# Fitting a minibinder to the MOSC domain of molybdenum cofactor sulfurase

This site mixes positively charged arginines, nonpolar side chains and exposed loop backbone in a small area. A binder has to cover the oily parts without leaving the nearby charges and polar groups short of partners. The target is the MOSC domain of molybdenum cofactor sulfurase from Anopheles gambiae, and the binder is a miniprotein of 66 residues.

Target sequence: DWVSRALGVSGLRLLRQSGQEPRRQRQTDRALSLNNQAQLLLINRTSVRWLRDKVGDGDWDGADAPSLDALVDRFRGNLIVETVRPLEESDWRQVLIGPSQFTVDGPCTRCQMICIDQATGERTAEPLRTISREFGGRMRFGVYLSLAGDWADRELPLGATVSGVIEESE

Starting binder: QLFDFDDFFKGYLEDKEDRDISLDFLAFFMKFFDEEEIKDAKEFYQKNKKKDPEFAKVMKKSLYGQ

Predicted complex (target, then binder):
Amino acid sequence: DWVSRALGVSGLRLLRQSGQEPRRQRQTDRALSLNNQAQLLLINRTSVRWLRDKVGDGDWDGADAPSLDALVDRFRGNLIVETVRPLEESDWRQVLIGPSQFTVDGPCTRCQMICIDQATGERTAEPLRTISREFGGRMRFGVYLSLAGDWADRELPLGATVSGVIEESE
Amino acid sequence: QLFDFDDFFKGYLEDKEDRDISLDFLAFFMKFFDEEEIKDAKEFYQKNKKKDPEFAKVMKKSLYGQ
């Protein structure tokens, strides 16, 4: 099929899976929740590192720069992945994580909460100012995924290979 | 480095579903503007205030307090 010519491969690993705790919902409710909505927010740690570097250590409006992991946590992703190059997830139309296939539903619009240090409560314009500058005035970072079929497993294994599918370009 | 009002406003006008979020961001960002950014914002406001009442209202409040 002509779909096989889309060659968006990233040799990456699922670094962690967090978010919904199955115990808060019954097992049947967990399955329905995943089927009923744009279910997962993917945050690419490589893109967060790129963003942190773009802001720079001394440019957090007088506050200390957060560590990479603290900044990743501000985005509240359900799936944390790491790609070879930053921003690869912005071009993806589908995502393969192990045996599971996801459709990219679109970018996540970010709010002021990502500008608040979770330990101290300090507020800065970053990282939103830099996101706005780099993405044409749009406050978008991270991508929403929905499962393209039945779950291969109830949870994705840590370290699973992550591959993005993009449209072929000239 | 100045805030890019032209790109931001274009995105705001085009993306009807995110307008309330965009207006919240605008008000938030302007709290952090220095003197040069405020001067630029006033110029943008004067040129564009009739193009969208809600956007203009947020800018007016941020720039002049009402």

At the start, the binder's first helix lies against target G136 to M139, and the acidic loop after it reaches target T109, R138 and R140. The second helix presents F25, F28, F29 and F32 to the surface around target Q112, A125 and L128.

All structures here are computed, and each change's effect is inferred from how a prediction model rates the interface, with nothing measured. Every round starts from the current lead and is compared with it.

## Round 1: F to K at position 29

Changing F to K at position 29 makes the design less likely to bind, by the model. In the second helix, F29 rests against target L128, R129, S132 and M139. The variant cannot be placed reliably, but a positive charge plausibly suits neither the nonpolar patch nor the arginine beside it. F29 stays.

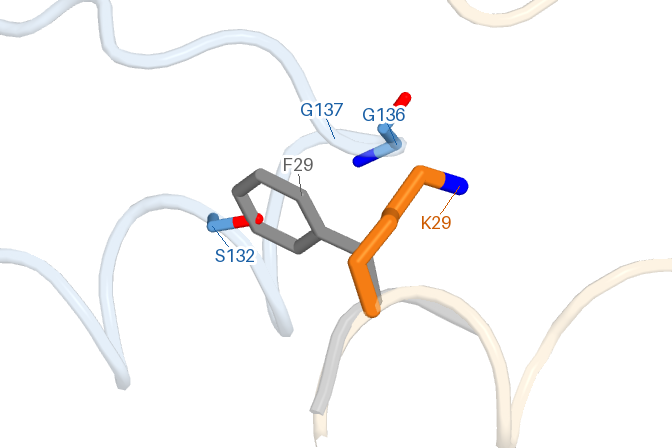
F to K at position 29 near target S132, G136 and G137, with the old binder laid onto the new pose, the old side chain gray, the new one orange and target residues blue. The close-ups each come from a single predicted structure, whose polar contacts are dashed; the description keeps to bonds found in a majority of the models.

## Round 2: F to W at position 25, F to E at position 32

Together, F to W at position 25 and F to E at position 32 lower the modelled likelihood of binding. Binder F25 touches target R110, C111, L128 and M139, while F32 covers target R123 to A125. No dependable pose emerges, so added bulk at one position and a lost ring at the other are both suspects. Neither is kept.

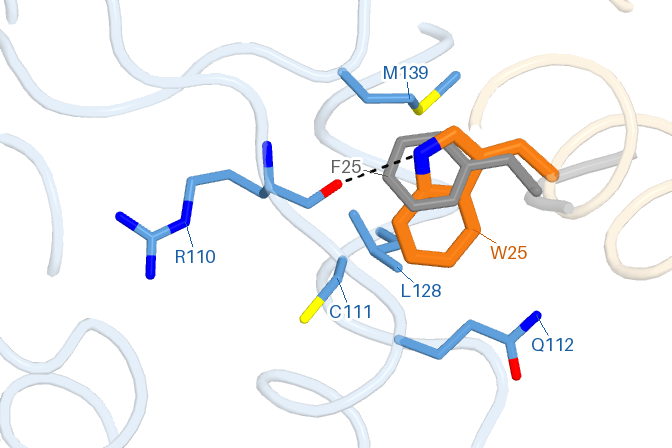
F to W at position 25, with target R110, C111, Q112, L128 and M139.

## Round 3: F to Y at positions 28 and 32

With F to Y at both positions 28 and 32, the model finds binding about as likely as before. Binder F28 meets target Q112, C115, R123, A125 and L128, one helical turn from F32. Tyrosine preserves both rings, which may explain the tolerance, although their placement is uncertain. The current lead stands.

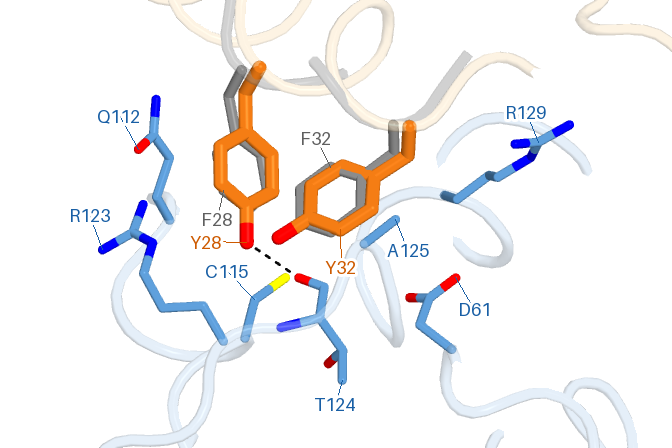
F to Y at positions 28 and 32, around target Q112, C115 and R123 to A125.

## Round 4: F to H at position 32

The model judges F to H at position 32 less likely to bind. It offers no trustworthy geometry, but histidine is smaller and more polar than phenylalanine or tyrosine and may cover target R123 to A125 less well. F32 remains.

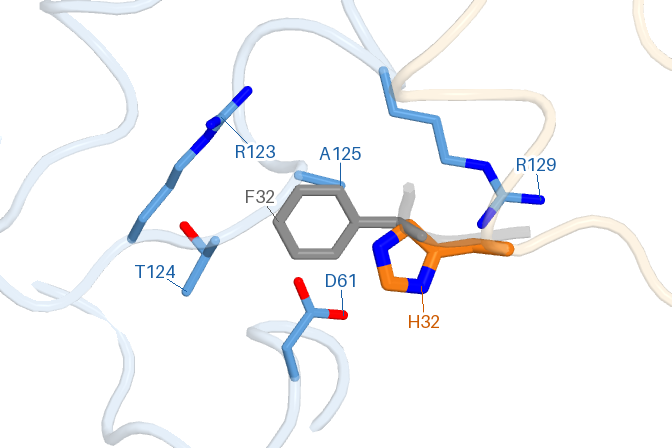
F to H at position 32, beside target D61, R123, T124 and A125.

## Round 5: F to L at position 8, D to S at position 24

Pairing F to L at position 8 with D to S at position 24 makes binding less likely in the model. Binder F8, in the first helix, lies on target G137 and M139, and D24, in the second, has a backbone hydrogen bond with target Q112. The variant's pose is unresolved, and this round cannot separate the changes. Both are dropped.

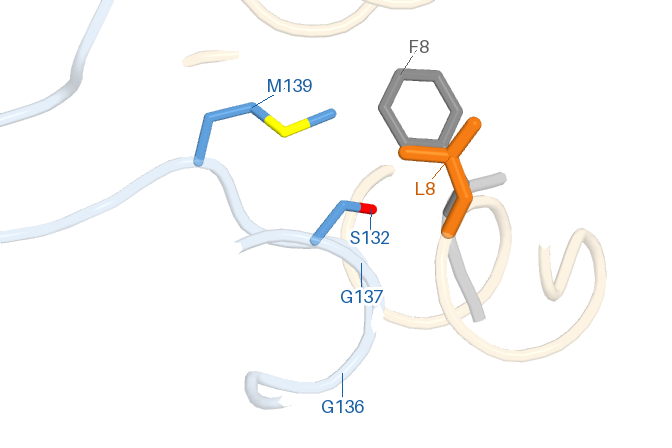
F to L at position 8, near target S132, G136, G137 and M139.

## Round 6: D to H at position 18, F to Y at position 28

The predicted chance of binding holds steady with D to H at position 18 and F to Y at position 28. In the binder's loop, D18 hydrogen-bonds to target T109 and forms a salt bridge with R140, whereas H18 only leans on T109. Binder D15 also loses its bridge to target R138. Y28 gains a hydrogen bond to the backbone of target T124, so gains and losses may cancel. The current lead is unchanged.

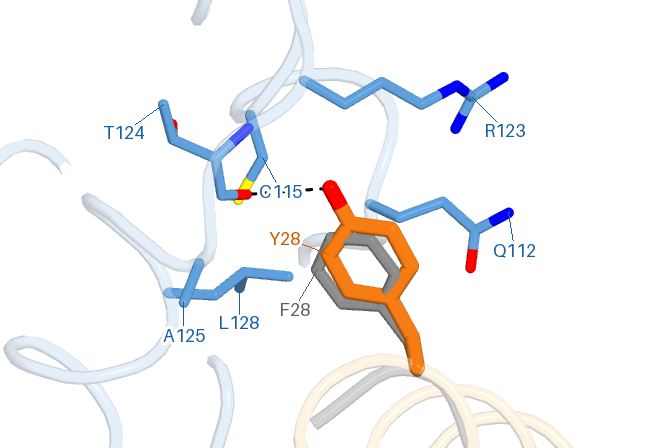
F to Y at position 28, among target Q112, C115, T124 and L128.

## Round 7: G to A at position 11

Changing G to A at position 11 makes the design far more likely to bind, by the model. G11, in the first helix, only grazes target R138. Alanine settles against both G137 and R138, while binder Q1 gains a backbone hydrogen bond with target R129 and I21 leaves target T109.

The methyl group probably fills a small gap against the target loop. Alanine also favors a helix more than glycine does, which may steady this part of the binder. The variant becomes the current lead.

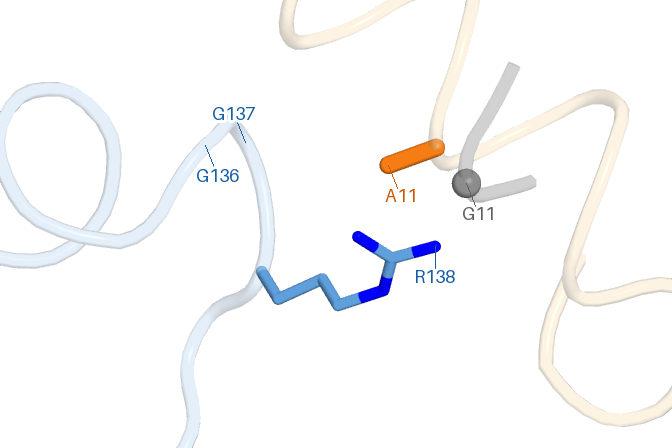
G to A at position 11, facing target G136, G137 and R138.

## Round 8: D to S at position 24

Alone, D to S at position 24 leaves the modelled likelihood of binding about level. Serine keeps the backbone hydrogen bond with target Q112 and adds a further bond to it, while binder Q1 loses its link to target R129. This tolerance casts suspicion on L8 in round 5, although the background differed. The change is not adopted here.

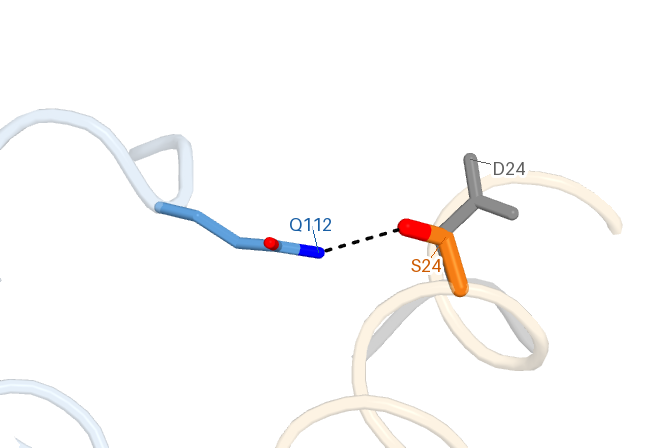
D to S at position 24, next to target Q112.

## Round 9: D to S at position 24, F to L at position 29

Combining D to S at position 24 with F to L at position 29 raises the predicted chance of binding. S24 hydrogen-bonds to target Q112. L29 touches only target R129, giving up the ring's contacts with L128, S132 and M139, while binder D18 and I21 engage target T109.

Since serine alone is neutral, the gain appears to need leucine, by itself or in partnership. A smaller nonpolar side chain may let the helix seat differently. Both changes enter the current lead.

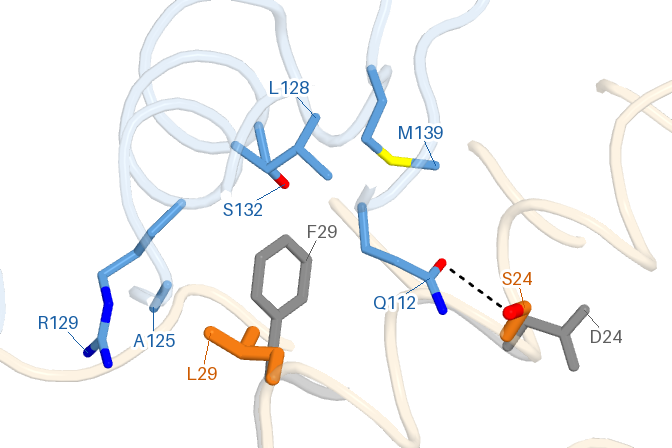
F to L at position 29 and D to S at position 24, with target Q112, L128, R129 and M139.

## Round 10: A to W at position 11, D to Y at position 15

A design with A to W at position 11 and D to Y at position 15 is far less likely to bind, by the model. A11 fits against target G137 and R138, and binder D15 pairs with target R138 and R140. With no credible pose, crowding by tryptophan and loss of the negative charge are both possible causes. Neither change survives.

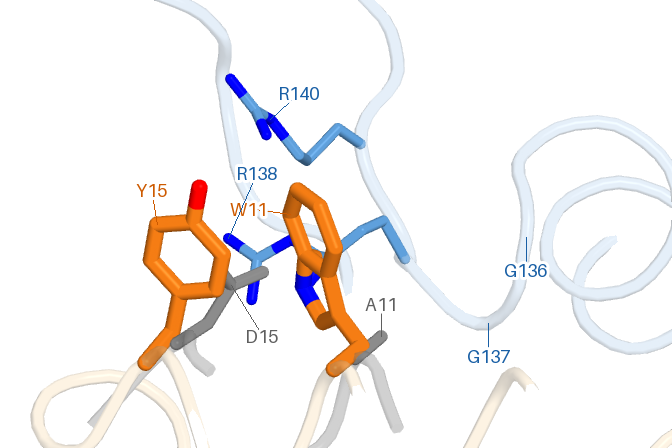
A to W at position 11 and D to Y at position 15, by target G137, R138 and R140.

## Round 11: L to W at position 29

The predicted likelihood of binding falls sharply with L to W at position 29. Tryptophan reaches target A125 and S132 as well as R129, but binder F8, I21 and F28 lose contact with target G137, T109 and C115, respectively. Its bulk may shift the rest of the interface, in keeping with leucine's apparent advantage over phenylalanine. L29 is retained.

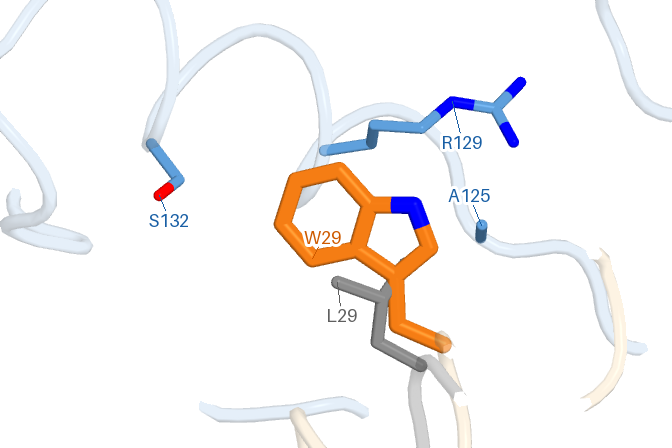
L to W at position 29, against target A125, R129 and S132.

## Round 12: D to E at position 15

Changing D to E at position 15 leaves the design less likely to bind in the model. Glutamate keeps the salt bridges to target R138 and R140 and also lies along R138. However, binder D18 loses its bridge to R140, and F8 leaves target G137. The longer side chain may disturb how the loop's acids share the arginines. D15 stays.

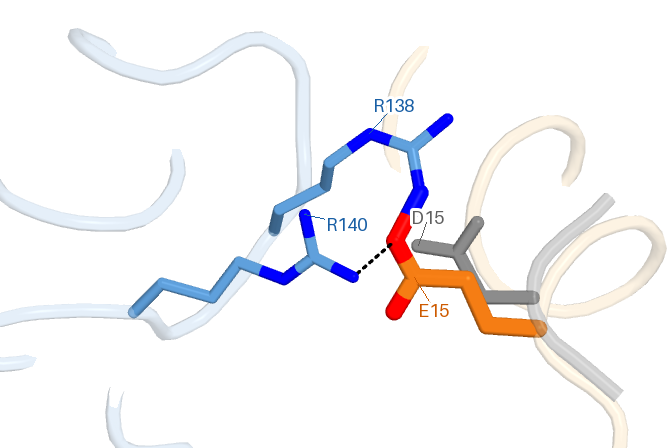
D to E at position 15, with target R138 and R140.

## Round 13: F to N at position 25

By the model, F to N at position 25 makes binding more likely. In the current lead, F25 touches target L128 and M139. Asparagine keeps those contacts and adds hydrogen bonds to the backbone of target R110 and Q112. Binder L29 now reaches target A125, L128 and M139, although F8 and A11 leave target G137 and binder E37 loses a salt bridge with target R129.

The amide probably satisfies backbone groups that a ring cannot, and its smaller size may bring the helix closer. N25 joins the current lead.

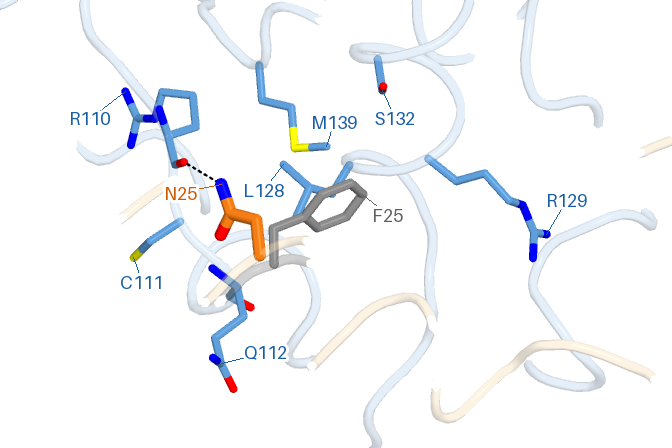
F to N at position 25, among target R110, Q112, L128 and M139.

## Round 14: D to T at position 7

Binding is about equally likely in the model after D to T at position 7. Both side chains sit against target G136 from the first helix, suggesting that this contact needs no charge. D7 is kept.

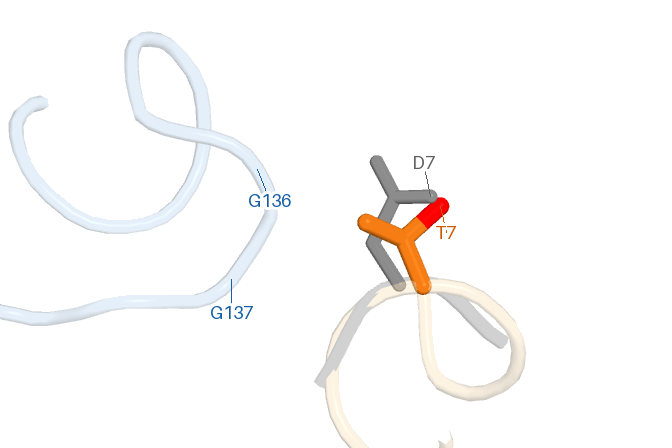
D to T at position 7, beside target G136 and G137.

## Round 15: N to L at position 25

With N to L at position 25, the design is slightly less likely to bind, by the model. Leucine contacts target C111, Q112 and M139, but its side chain cannot hydrogen-bond to the target backbone. The two residues are similar in size, so the small drop suggests that packing replaces much of what those bonds provide. N25 remains.

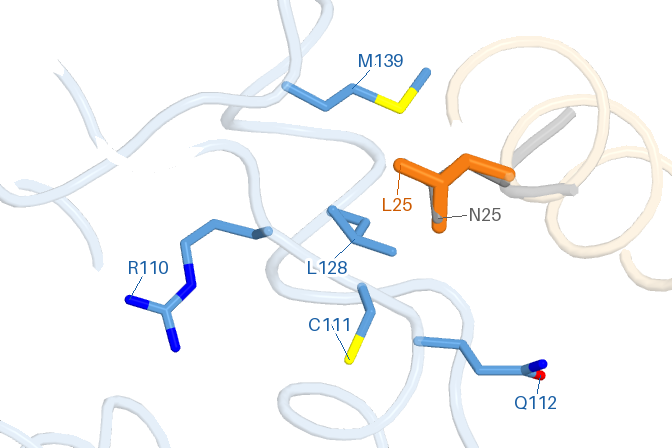
N to L at position 25, near target R110, C111, Q112 and M139.

## Round 16: D to A at position 7

Changing D to A at position 7 makes little difference to the predicted chance of binding. Alanine still touches target G136, as aspartate and threonine do, so the position seems indifferent among these small residues. The current lead stands.

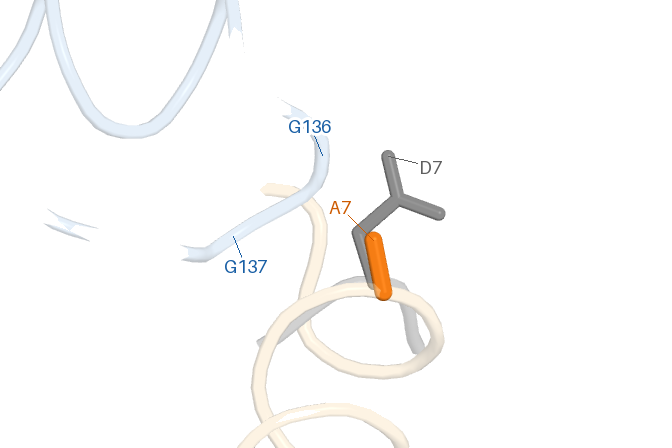
D to A at position 7, facing target G136 and G137.

## Round 17: D to N at position 18, F to Y at position 28

The model rates D to N at position 18 with F to Y at position 28 about as likely to bind as the current lead. N18 still touches target T109 but loses the hydrogen bond to it and the salt bridge to R140. Y28 keeps the ring's contacts and again bonds to the backbone of target T124. Binder D15 loses its bridge to target R138, and binder E17 nears the like charge of target D29. These effects may offset one another, and neither change is carried forward.

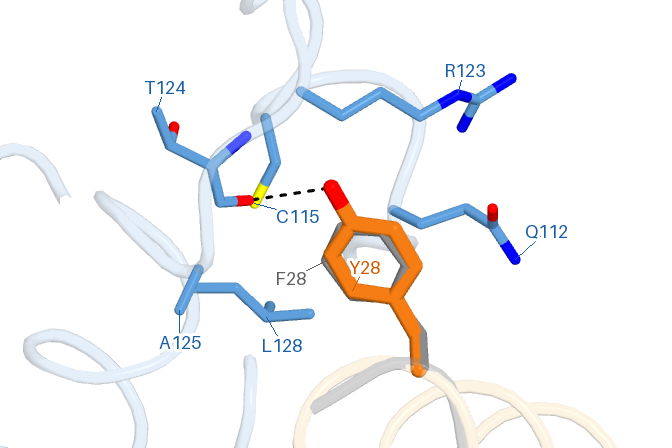
F to Y at position 28, with target Q112, C115 and T124.

## The best design

The design from round 13 ranks highest and is far more likely to bind than the start, by the model. It carries G to A at position 11, D to S at position 24, F to N at position 25 and F to L at position 29, and its interface is predicted with confidence.

Final binder: QLFDFDDFFKAYLEDKEDRDISLSNLAFLMKFFDEEEIKDAKEFYQKNKKKDPEFAKVMKKSLYGQ

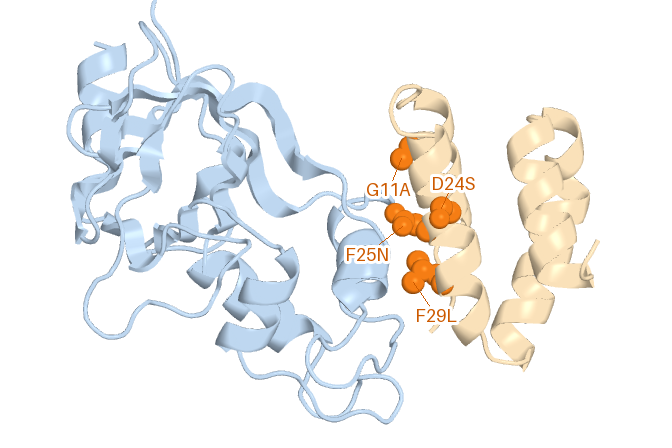
The whole final complex, with the target pale blue, the binder pale orange and side chains that differ from the start as orange spheres.

## What this target wants from a binder

Along the target loop from G136 to R140, the predictions favor close packing flanked by negative charge. Alanine at binder position 11 gives the largest gain, and F8 rests on target M139. Binder E14, D15, E17 and D18 pair with target R138 or R140, with aspartate preferred to glutamate at position 15.

On the second helix, the model prefers moderate size at positions 25 and 29: an asparagine that bonds to the backbone of target R110 and Q112, and a leucine against target A125, L128, R129 and M139. Aromatic rings at binder positions 28 and 32 cover the surface around target C115 and T124, where tyrosine appears tolerated. Positions 7 and 24 accept the small residues tried.

The predictions argue against lysine or tryptophan at position 29 and histidine at position 32. Binder L8, W11, Y15, W25 and E32 also warrant caution, although each appears only alongside another change. Overall, the model favors side chains that fit the space and supply polar partners over those that simply add bulk.